# Reading a nanobody interface on YbeY

A tyrosine on a β-strand of the target, met by several nonpolar side chains of the binder, is the landmark of this site. The target is the endoribonuclease YbeY from Burkholderiales, and the binder is a nanobody (VHH). All structures and binding changes here are computed predictions, not laboratory measurements.

Target sequence: MATELSLSVQYGVADARLPRWRLRRWVQYALAGAAGDGHAGLAGAELGLRLVGLAEGRRLNREFRGRDYATNVLTFEYGTGPDGVARGDIVVCVPVLAREAREQRKTLLDHAAHLTVHGTLHALGYDHIKAGEARRMEALETAVLARMGIADPYLAA

Starting nanobody: EVQVVESGGGLVQPGGSLRLSCAASGFNFGERPRLMAWYRQAPGNQHERVAIIFDEDFAIYRDSVKGRFTISRDNAKNTGYLQMNSLKSEDTAVYYCATLPLKGSERIKFDDYWGQGTQVTVSS

Predicted structure:
């Protein structure tokens, strides 16, 4: 049974390459991957996604992580309620994403897809603190991206 | 003990307004970091998030309420609010306040603390 998705998208910054339908598609692929990896029991996912600039990204990272710079993705995990719905919010800093894509010689779309899938998996409770968890999460990310024709982001490029 | 108590619900005609309040105790909104959200549940439906506020300048709204509802908080009063304007019959539900104090020091993970709910009925 497919995981039902409620996705709210807000644009703190606009970018024509990142329309709502594309962001939703990337989140849906991540949810499908998670269902196949052992999260098949979720009744749904309720997620927010906000695209931010450097100032807002820096402010949020400082406020919630205590780090005074704009990071590429902030993920807020709220857990899975008794209704079986996993809840979270994902904040993507577009200027950081664009800079990283150039530095890593990736298209903006490939990098944005990776960060969106990454943030979605974190919102579902995936973690990469321990080496085994990191390997599992990265393997799932790679598999999800491959289904969209996107190269493995963890290979040395 | 962390608690939130909702108030301000009632019966209102379509097009009317209500302001819901969420009084918090056992923690302070002014202490960082804190999130506050409003959820609602109509009979027979799952809970759905109406809005969540991260700070004074950043909130995320459900598409169906964007432009009509405003979430806010007053850290000095330790109270969150949901201003609901241009109410429609489909807004009829029990509204719940949830607060999400940060759990742990290195991950942005939260525990949910929910109130008892306040009924909002939009009916002619």
């Amino acid at each position: 049974m497919a995981t039902e998705l409620s996705l709210s998208v807000q644009y703190g910054v606009a970018d024509a390459r990142l329309p709502r339908w594309r962001l939703r598609r990337w989140v849906q692929y991540a949810l499908a991957g998670a269902a196949g990896d052992g999260h098949a029991g979720l009744a749904g996912a309720e997620l927010g996604l906000r695209l931010v600039g450097l100032a807002e990204g820096r402010r949020l990272n400082r406020e919630f992580r205590g780090r005074d710079y704009a990071t590429n993705v902030l993920t807020f995990e709220y857990g899975t309620g008794p209704d079986g719905v996993a809840r979270g919010d994902i904040v993507v800093c577009v200027p950081v994403l664009a800079r990283e894509a150039r530095e890593q010689r990736k298209t903006l779309l490939d990098h944005a897809a990776h960060l969106t899938v990454h943030g979605t998996l974190h919102a579902l409770g995936y973690d990469h603190i321990k080496a085994g968890e990191a390997r599992r999460m990265e393997a799932l990310e790679t598999a999800v991206l491959a289904r969209m024709g996107i190269a493995d982001p963890y290979l040395a490029a | 003990e962390v608690q939130v108590v909702e108030s301000g619900g009632g019966l209102v005609q379509p097009g009317g307004s209500l302001r819901l309040s969420c009084a918090a105790s056992g923690f302070n909104f002014g202490e960082r970091p804190r999130l506050m959200a409003w959820y609602r549940q109509a009979p027979g439906n799952q809970h759905e998030r109406v809005a969540i506020i991260f700070d004074e300048d950043f909130a995320i709204y459900r598409d169906s309420v964007k432009g009509r509802f405003t979430i806010s908080r007053d850290n000095a009063k330790n109270t969150g609010y949901l201003q609901m304007n241009s109410l429609k019959s489909e807004d009829t539900a029990v509204y719940y306040c949830a607060t999400l104090p940060l759990k742990g020091s290195e991950r942005i993970k939260f525990d949910d603390y929910w109130g008892q709910g306040t009924q909002v009925t939009v009916s002619s």

Numbering runs sequentially along each chain, without an antibody scheme. Each variant is made from and compared with the baseline, the best design so far.

## CDR2 and the surrounding loops

Problem: How does the starting nanobody respond to I52L+E106D, in CDR2 and CDR3?

Solution: The pair is computed to be strongly unfavorable and is dropped. In the baseline, binder Ile52 rests against target Tyr78, while binder Glu106 only grazes target Arg65. The variant cannot be placed reliably on the target, so contacts cannot tell which conservative mutation is responsible.

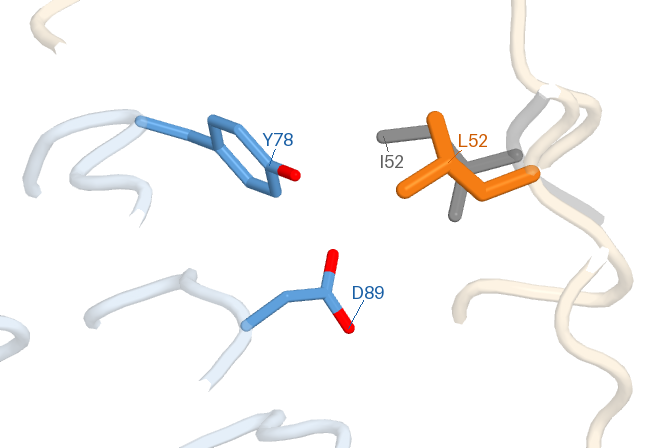
I52L beside target Tyr78 and Asp89, with the old side chain gray, the new one orange and target residues blue. The close-ups each come from a single predicted structure, whose polar contacts are dashed; the text follows the consensus of the predictions, so the two can differ.

Problem: What follows when F58S replaces a CDR2 ring with a small polar side chain?

Solution: F58S is computed to be strongly favorable and enters the baseline. Binder Phe58 lies against target Arg50, Leu60 and Val91. Serine keeps the Leu60 contact and hydrogen-bonds to Glu56 and Arg59 on the target helix. Next door, the backbone hydrogen bond of binder Ala59 shifts from target Gln10 to Arg50. A small hydroxyl side chain probably fits this charged niche better than a ring.

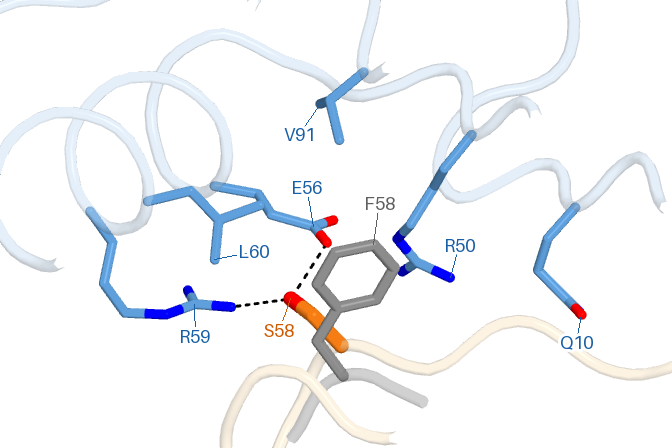
F58S among target Gln10, Arg50, Glu56, Arg59, Leu60 and Val91.

Problem: S58T adds a methyl group at the same position. What is the effect?

Solution: The effect is computed to be unfavorable, so serine stays. Threonine retains the hydrogen bonds to target Glu56 and Arg59 and adds packing against Arg50 and Glu56. Those bonds alone evidently do not suffice, and the branch may crowd the niche.

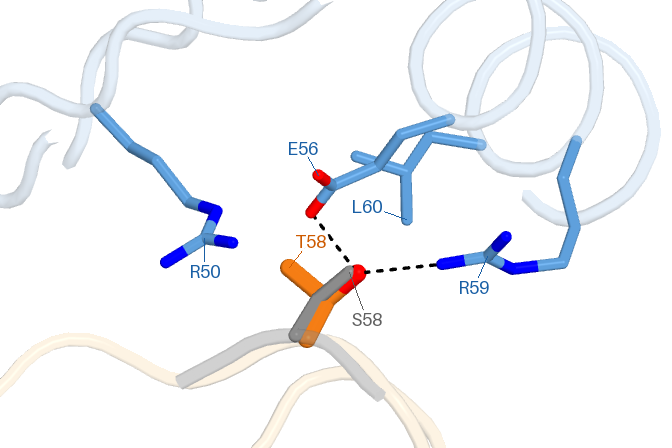
S58T with target Arg50, Glu56, Arg59 and Leu60.

Problem: How does Y61R+D111F, spanning CDR2 and CDR3, compare?

Solution: It is computed to be neutral, and the baseline stands. Binder residue 61 makes a backbone hydrogen bond to target Gln10 with either side chain. Binder Asp111 brushes target Pro82, and phenylalanine there finds no lasting partner. New contacts elsewhere, including binder Tyr39 with target Glu46, bring no net gain.

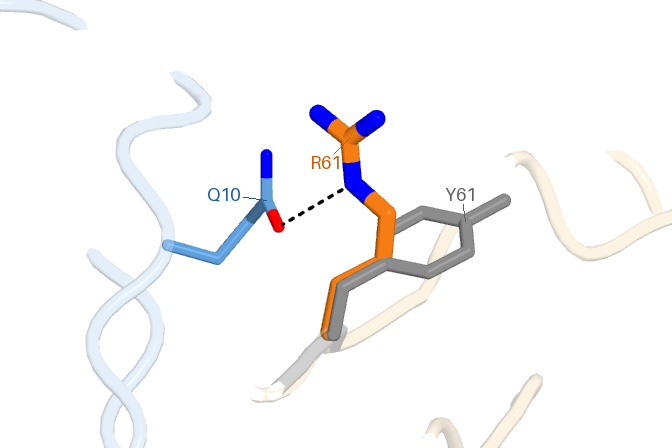
Y61R next to target Gln10.

Problem: What does G104D do within CDR3?

Solution: Computed to be favorable, G104D is carried forward. Neither glycine nor aspartate touches the target consistently. Nearby, however, binder Arg107 gains packing and a salt bridge with target Asp127, and binder Ile108 meets target Arg65, while some packing by binder Phe54 and Phe110 is lost. Replacing a flexible glycine may help by shaping the loop.

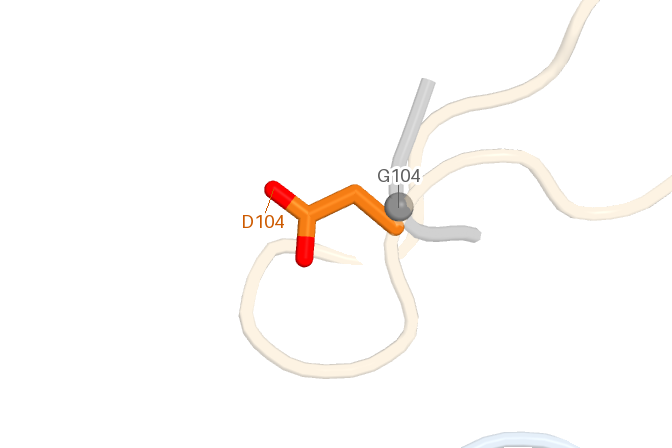
G104D, with no target residue near enough to be drawn.

## The aromatic patch and adjoining helix

Problem: What happens with L35R+S58Q, in CDR1 and CDR2?

Solution: This variant is computed to be strongly unfavorable and is set aside. Baseline Leu35 sits against target Phe64, Phe76 and Tyr78, and binder Ser58 bonds to the helix. No dependable pose emerges for the variant. A charge among aromatic rings or a longer side chain at 58 could each be costly, but their effects cannot be separated.

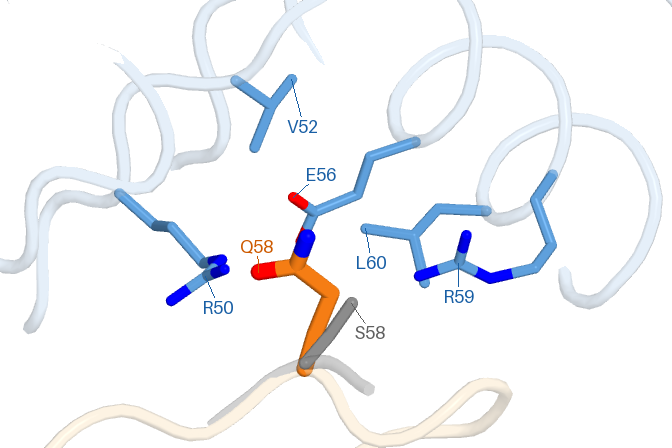
S58Q, with the variant laid onto the earlier design's pose, near target Arg50, Val52, Glu56, Arg59 and Leu60.

Problem: L35W+F110L enlarges one nonpolar side chain and shrinks another. How does the exchange fare?

Solution: The exchange is computed to be highly unfavorable, leaving the baseline unchanged. Binder Leu35 and Phe110 both contact target Phe64, Phe76 and Tyr78. Trp35 keeps only Tyr78, and Leu110 merely skims target Tyr78 and Arg87. Binder Leu100 also loses Tyr78. Poorer coverage of the aromatic patch is the likely cause, though neither mutation is isolated.

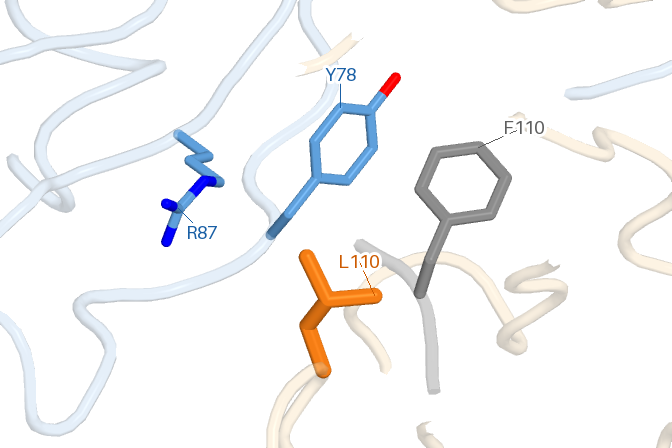
F110L, with the old binder laid onto the new pose, beside target Tyr78 and Arg87.

Problem: What is the result of F54Y+A59G in CDR2?

Solution: The result is computed to be strongly unfavorable, and neither mutation is kept. Binder Phe54 lies against target Phe76 and Asp89, and binder Ala59 makes a backbone hydrogen bond to target Arg50. The variant's placement is uncertain. The added hydroxyl may be hard to accommodate, or glycine may loosen the backbone.

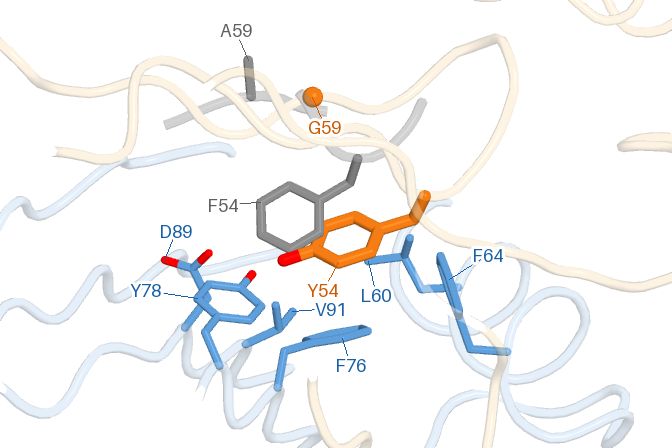
F54Y+A59G with target Leu60, Phe64, Phe76, Tyr78, Asp89 and Val91.

Problem: Where does D55I+K109P stand against the baseline?

Solution: It is computed to be unfavorable by a wide margin and is discarded. Binder Asp55 forms a salt bridge with target Arg59, despite the like charge of target Glu63 nearby, and binder Lys109 leans on target Glu77. Isoleucine cannot form that bridge, and proline could distort CDR3 where it pairs with the target backbone. Without a trustworthy pose, both explanations remain conjecture.

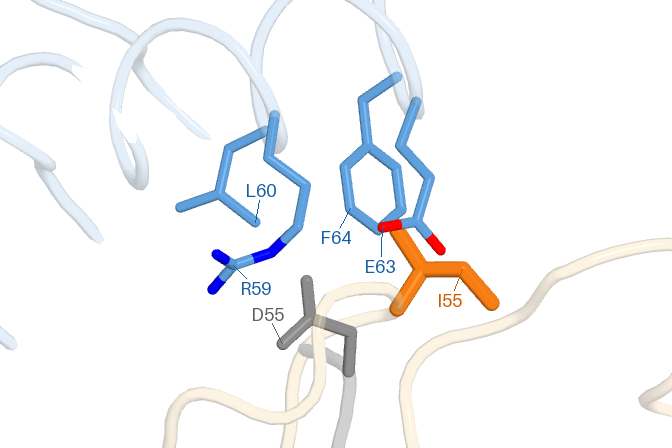
D55I, with the variant laid onto the earlier design's pose, near target Arg59, Leu60, Glu63 and Phe64.

## CDR3 and the rim

Problem: How does the design respond to R34Y+P101I, in CDR1 and CDR3?

Solution: The pair is computed to be favorable, and both mutations join the baseline. Binder residue 34 only grazes target Phe64 as either arginine or tyrosine, and residue 101 has no persistent target contact before or after. The contacts do not explain the gain, and neither mutation can take sole credit.

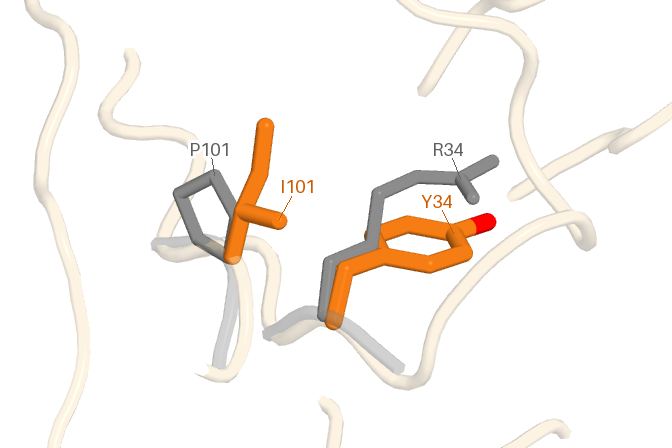
R34Y+P101I, with no target residue close enough to be drawn.

Problem: I108T puts a hydroxyl into CDR3. What follows?

Solution: The mutation is computed to be neutral and is not adopted. Binder Ile108 touches target Phe64, Arg65, Thr75 and Phe76. Threonine gives up Phe64 and Arg65 but hydrogen-bonds to the Thr75 backbone, and the backbone pairing with target Glu77 persists. The new bond may offset the lost packing.

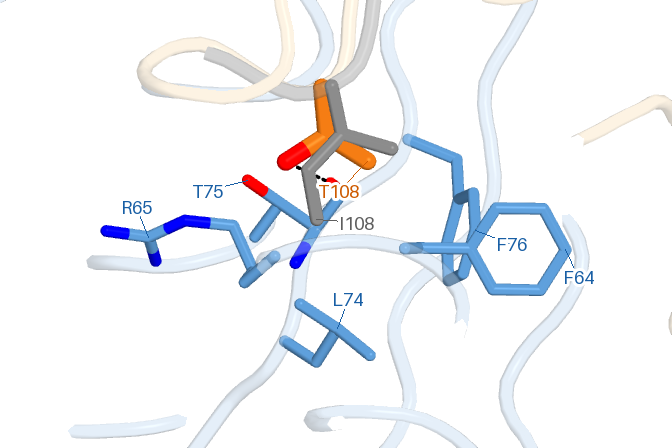
I108T among target Phe64, Arg65, Leu74, Thr75 and Phe76.

Problem: What comes of removing a CDR3 charge with E106T?

Solution: Computed binding is about the same, so glutamate remains. Binder Glu106 rests on target Ile129, whereas threonine makes only glancing contact with Ile129 and Arg65. This peripheral packing seems to contribute little.

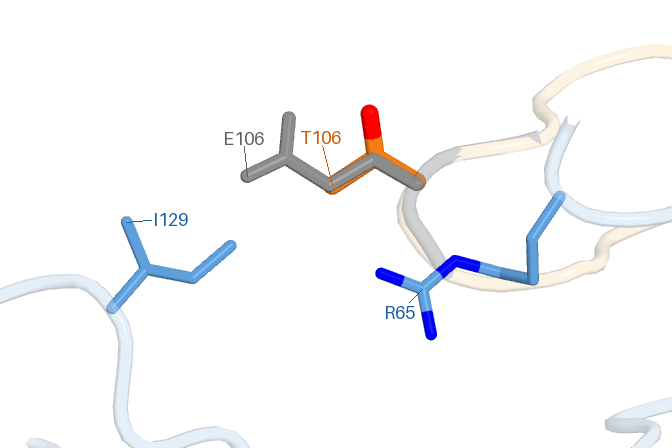
E106T near target Arg65 and Ile129.

Problem: How does the conservative pair I52V+R107K fare?

Solution: This variant is computed to be neutral, and the baseline holds. Binder Val52 loses isoleucine's contact with target Tyr78. Binder Lys107 lacks arginine's links to target Glu77 and the Gly125 backbone, but keeps the Asp127 salt bridge and Ile129 packing. A positive charge near Asp127 may be enough here.

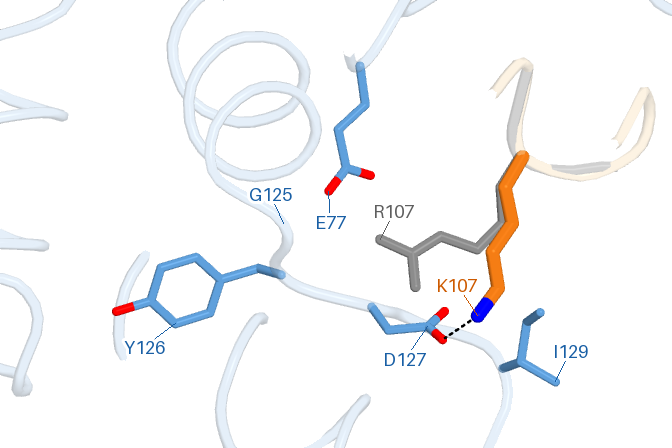
R107K with target Glu77, Gly125, Tyr126, Asp127 and Ile129.

## CDR2 between helix and sheet

Problem: What happens when S58D places a negative charge near the target's arginines?

Solution: S58D is computed to be unfavorable and is not kept. Aspartate trades serine's hydrogen bonds for salt bridges with target Arg50 and Arg59, but sits close to target Glu56. Repulsion, added bulk or the cost of shedding water may outweigh the bridges.

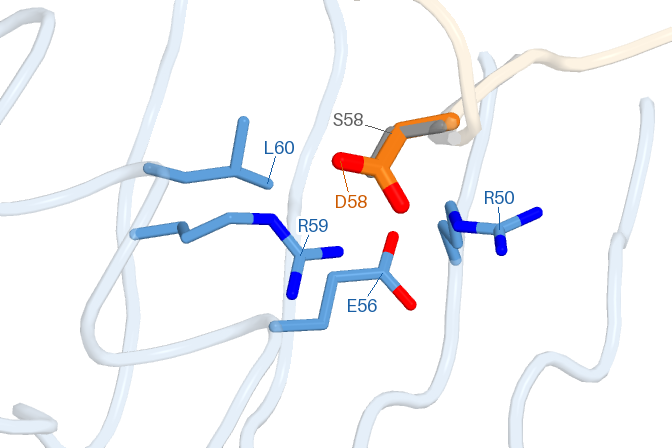
S58D with target Arg50, Glu56, Arg59 and Leu60.

Problem: What is the effect of Y61L?

Solution: The change is computed to be neutral, so tyrosine stays. The backbone hydrogen bond to target Gln10 survives with leucine, as it does with arginine, suggesting that this side chain matters little. Contacts shift elsewhere without a net effect.

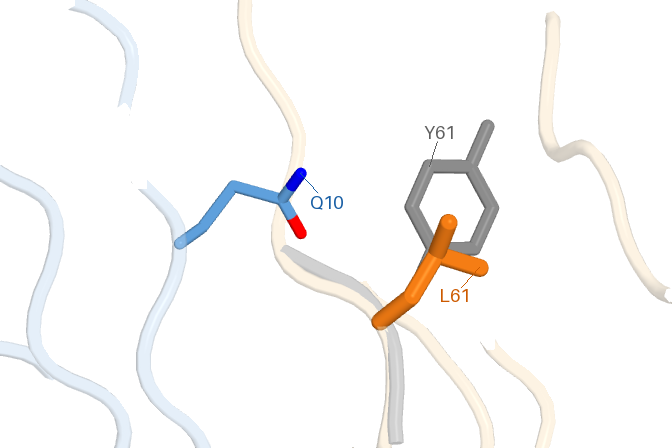
Y61L next to target Gln10.

Problem: S58Y offers both a ring and a hydroxyl. How does it compare?

Solution: Tyrosine is computed to be unfavorable, and serine is retained. Binder Tyr58 hydrogen-bonds to target Arg50 and Glu56 but loses serine's bond to Arg59. Binder Ala59 also loses its backbone bond to Arg50, and binder Leu35 leaves target Phe76. The large ring probably displaces its surroundings.

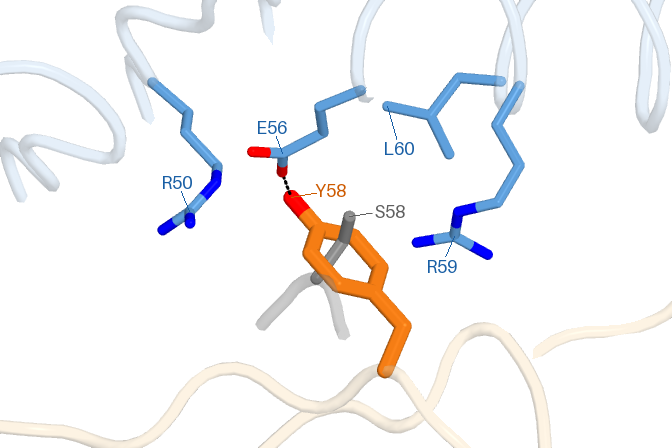
S58Y with target Arg50, Glu56, Arg59 and Leu60.

## The whole interface

The best design overall carries R34Y+F58S+P101I+G104D. It is computed to be strongly favorable relative to the start, and its interface is predicted with confidence.

Final nanobody: EVQVVESGGGLVQPGGSLRLSCAASGFNFGERPYLMAWYRQAPGNQHERVAIIFDEDSAIYRDSVKGRFTISRDNAKNTGYLQMNSLKSEDTAVYYCATLILKDSERIKFDDYWGQGTQVTVSS

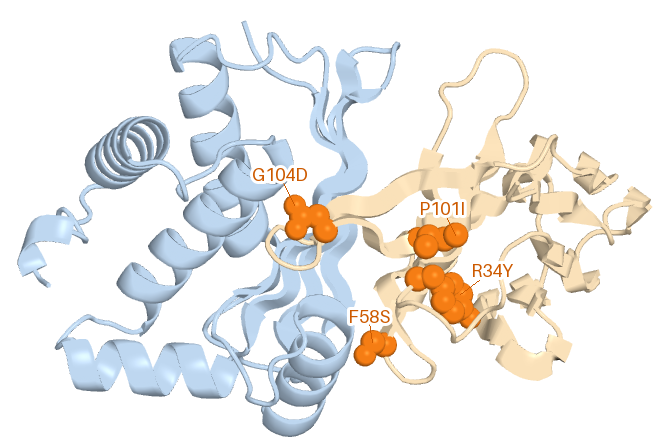
The final complex, with the target pale blue, the binder pale orange and side chains that differ from the start as orange spheres.

The predictions favor a binder that covers target Phe64, Phe76 and Tyr78 with nonpolar side chains, here chiefly Leu35, Phe54 and Phe110. Beside that patch they favor a small, neutral serine at binder position 58, bonded to target Glu56 and Arg59. Backbone hydrogen bonds tie binder residues 59, 61 and 108 to the target's strands, while salt bridges include binder Asp55 with target Arg59 and a positive residue at binder position 107 with target Asp127. Binder Asp104, and Tyr34 together with Ile101, are favored despite little direct contact.

Binder positions 61, 106 and 108 tolerate the single mutations tried. The predictions disfavor larger or negatively charged replacements for Ser58, even when these add contacts. They also argue against disturbing binder Leu35, Phe54, Asp55 or Phe110, although that caution rests on paired mutations.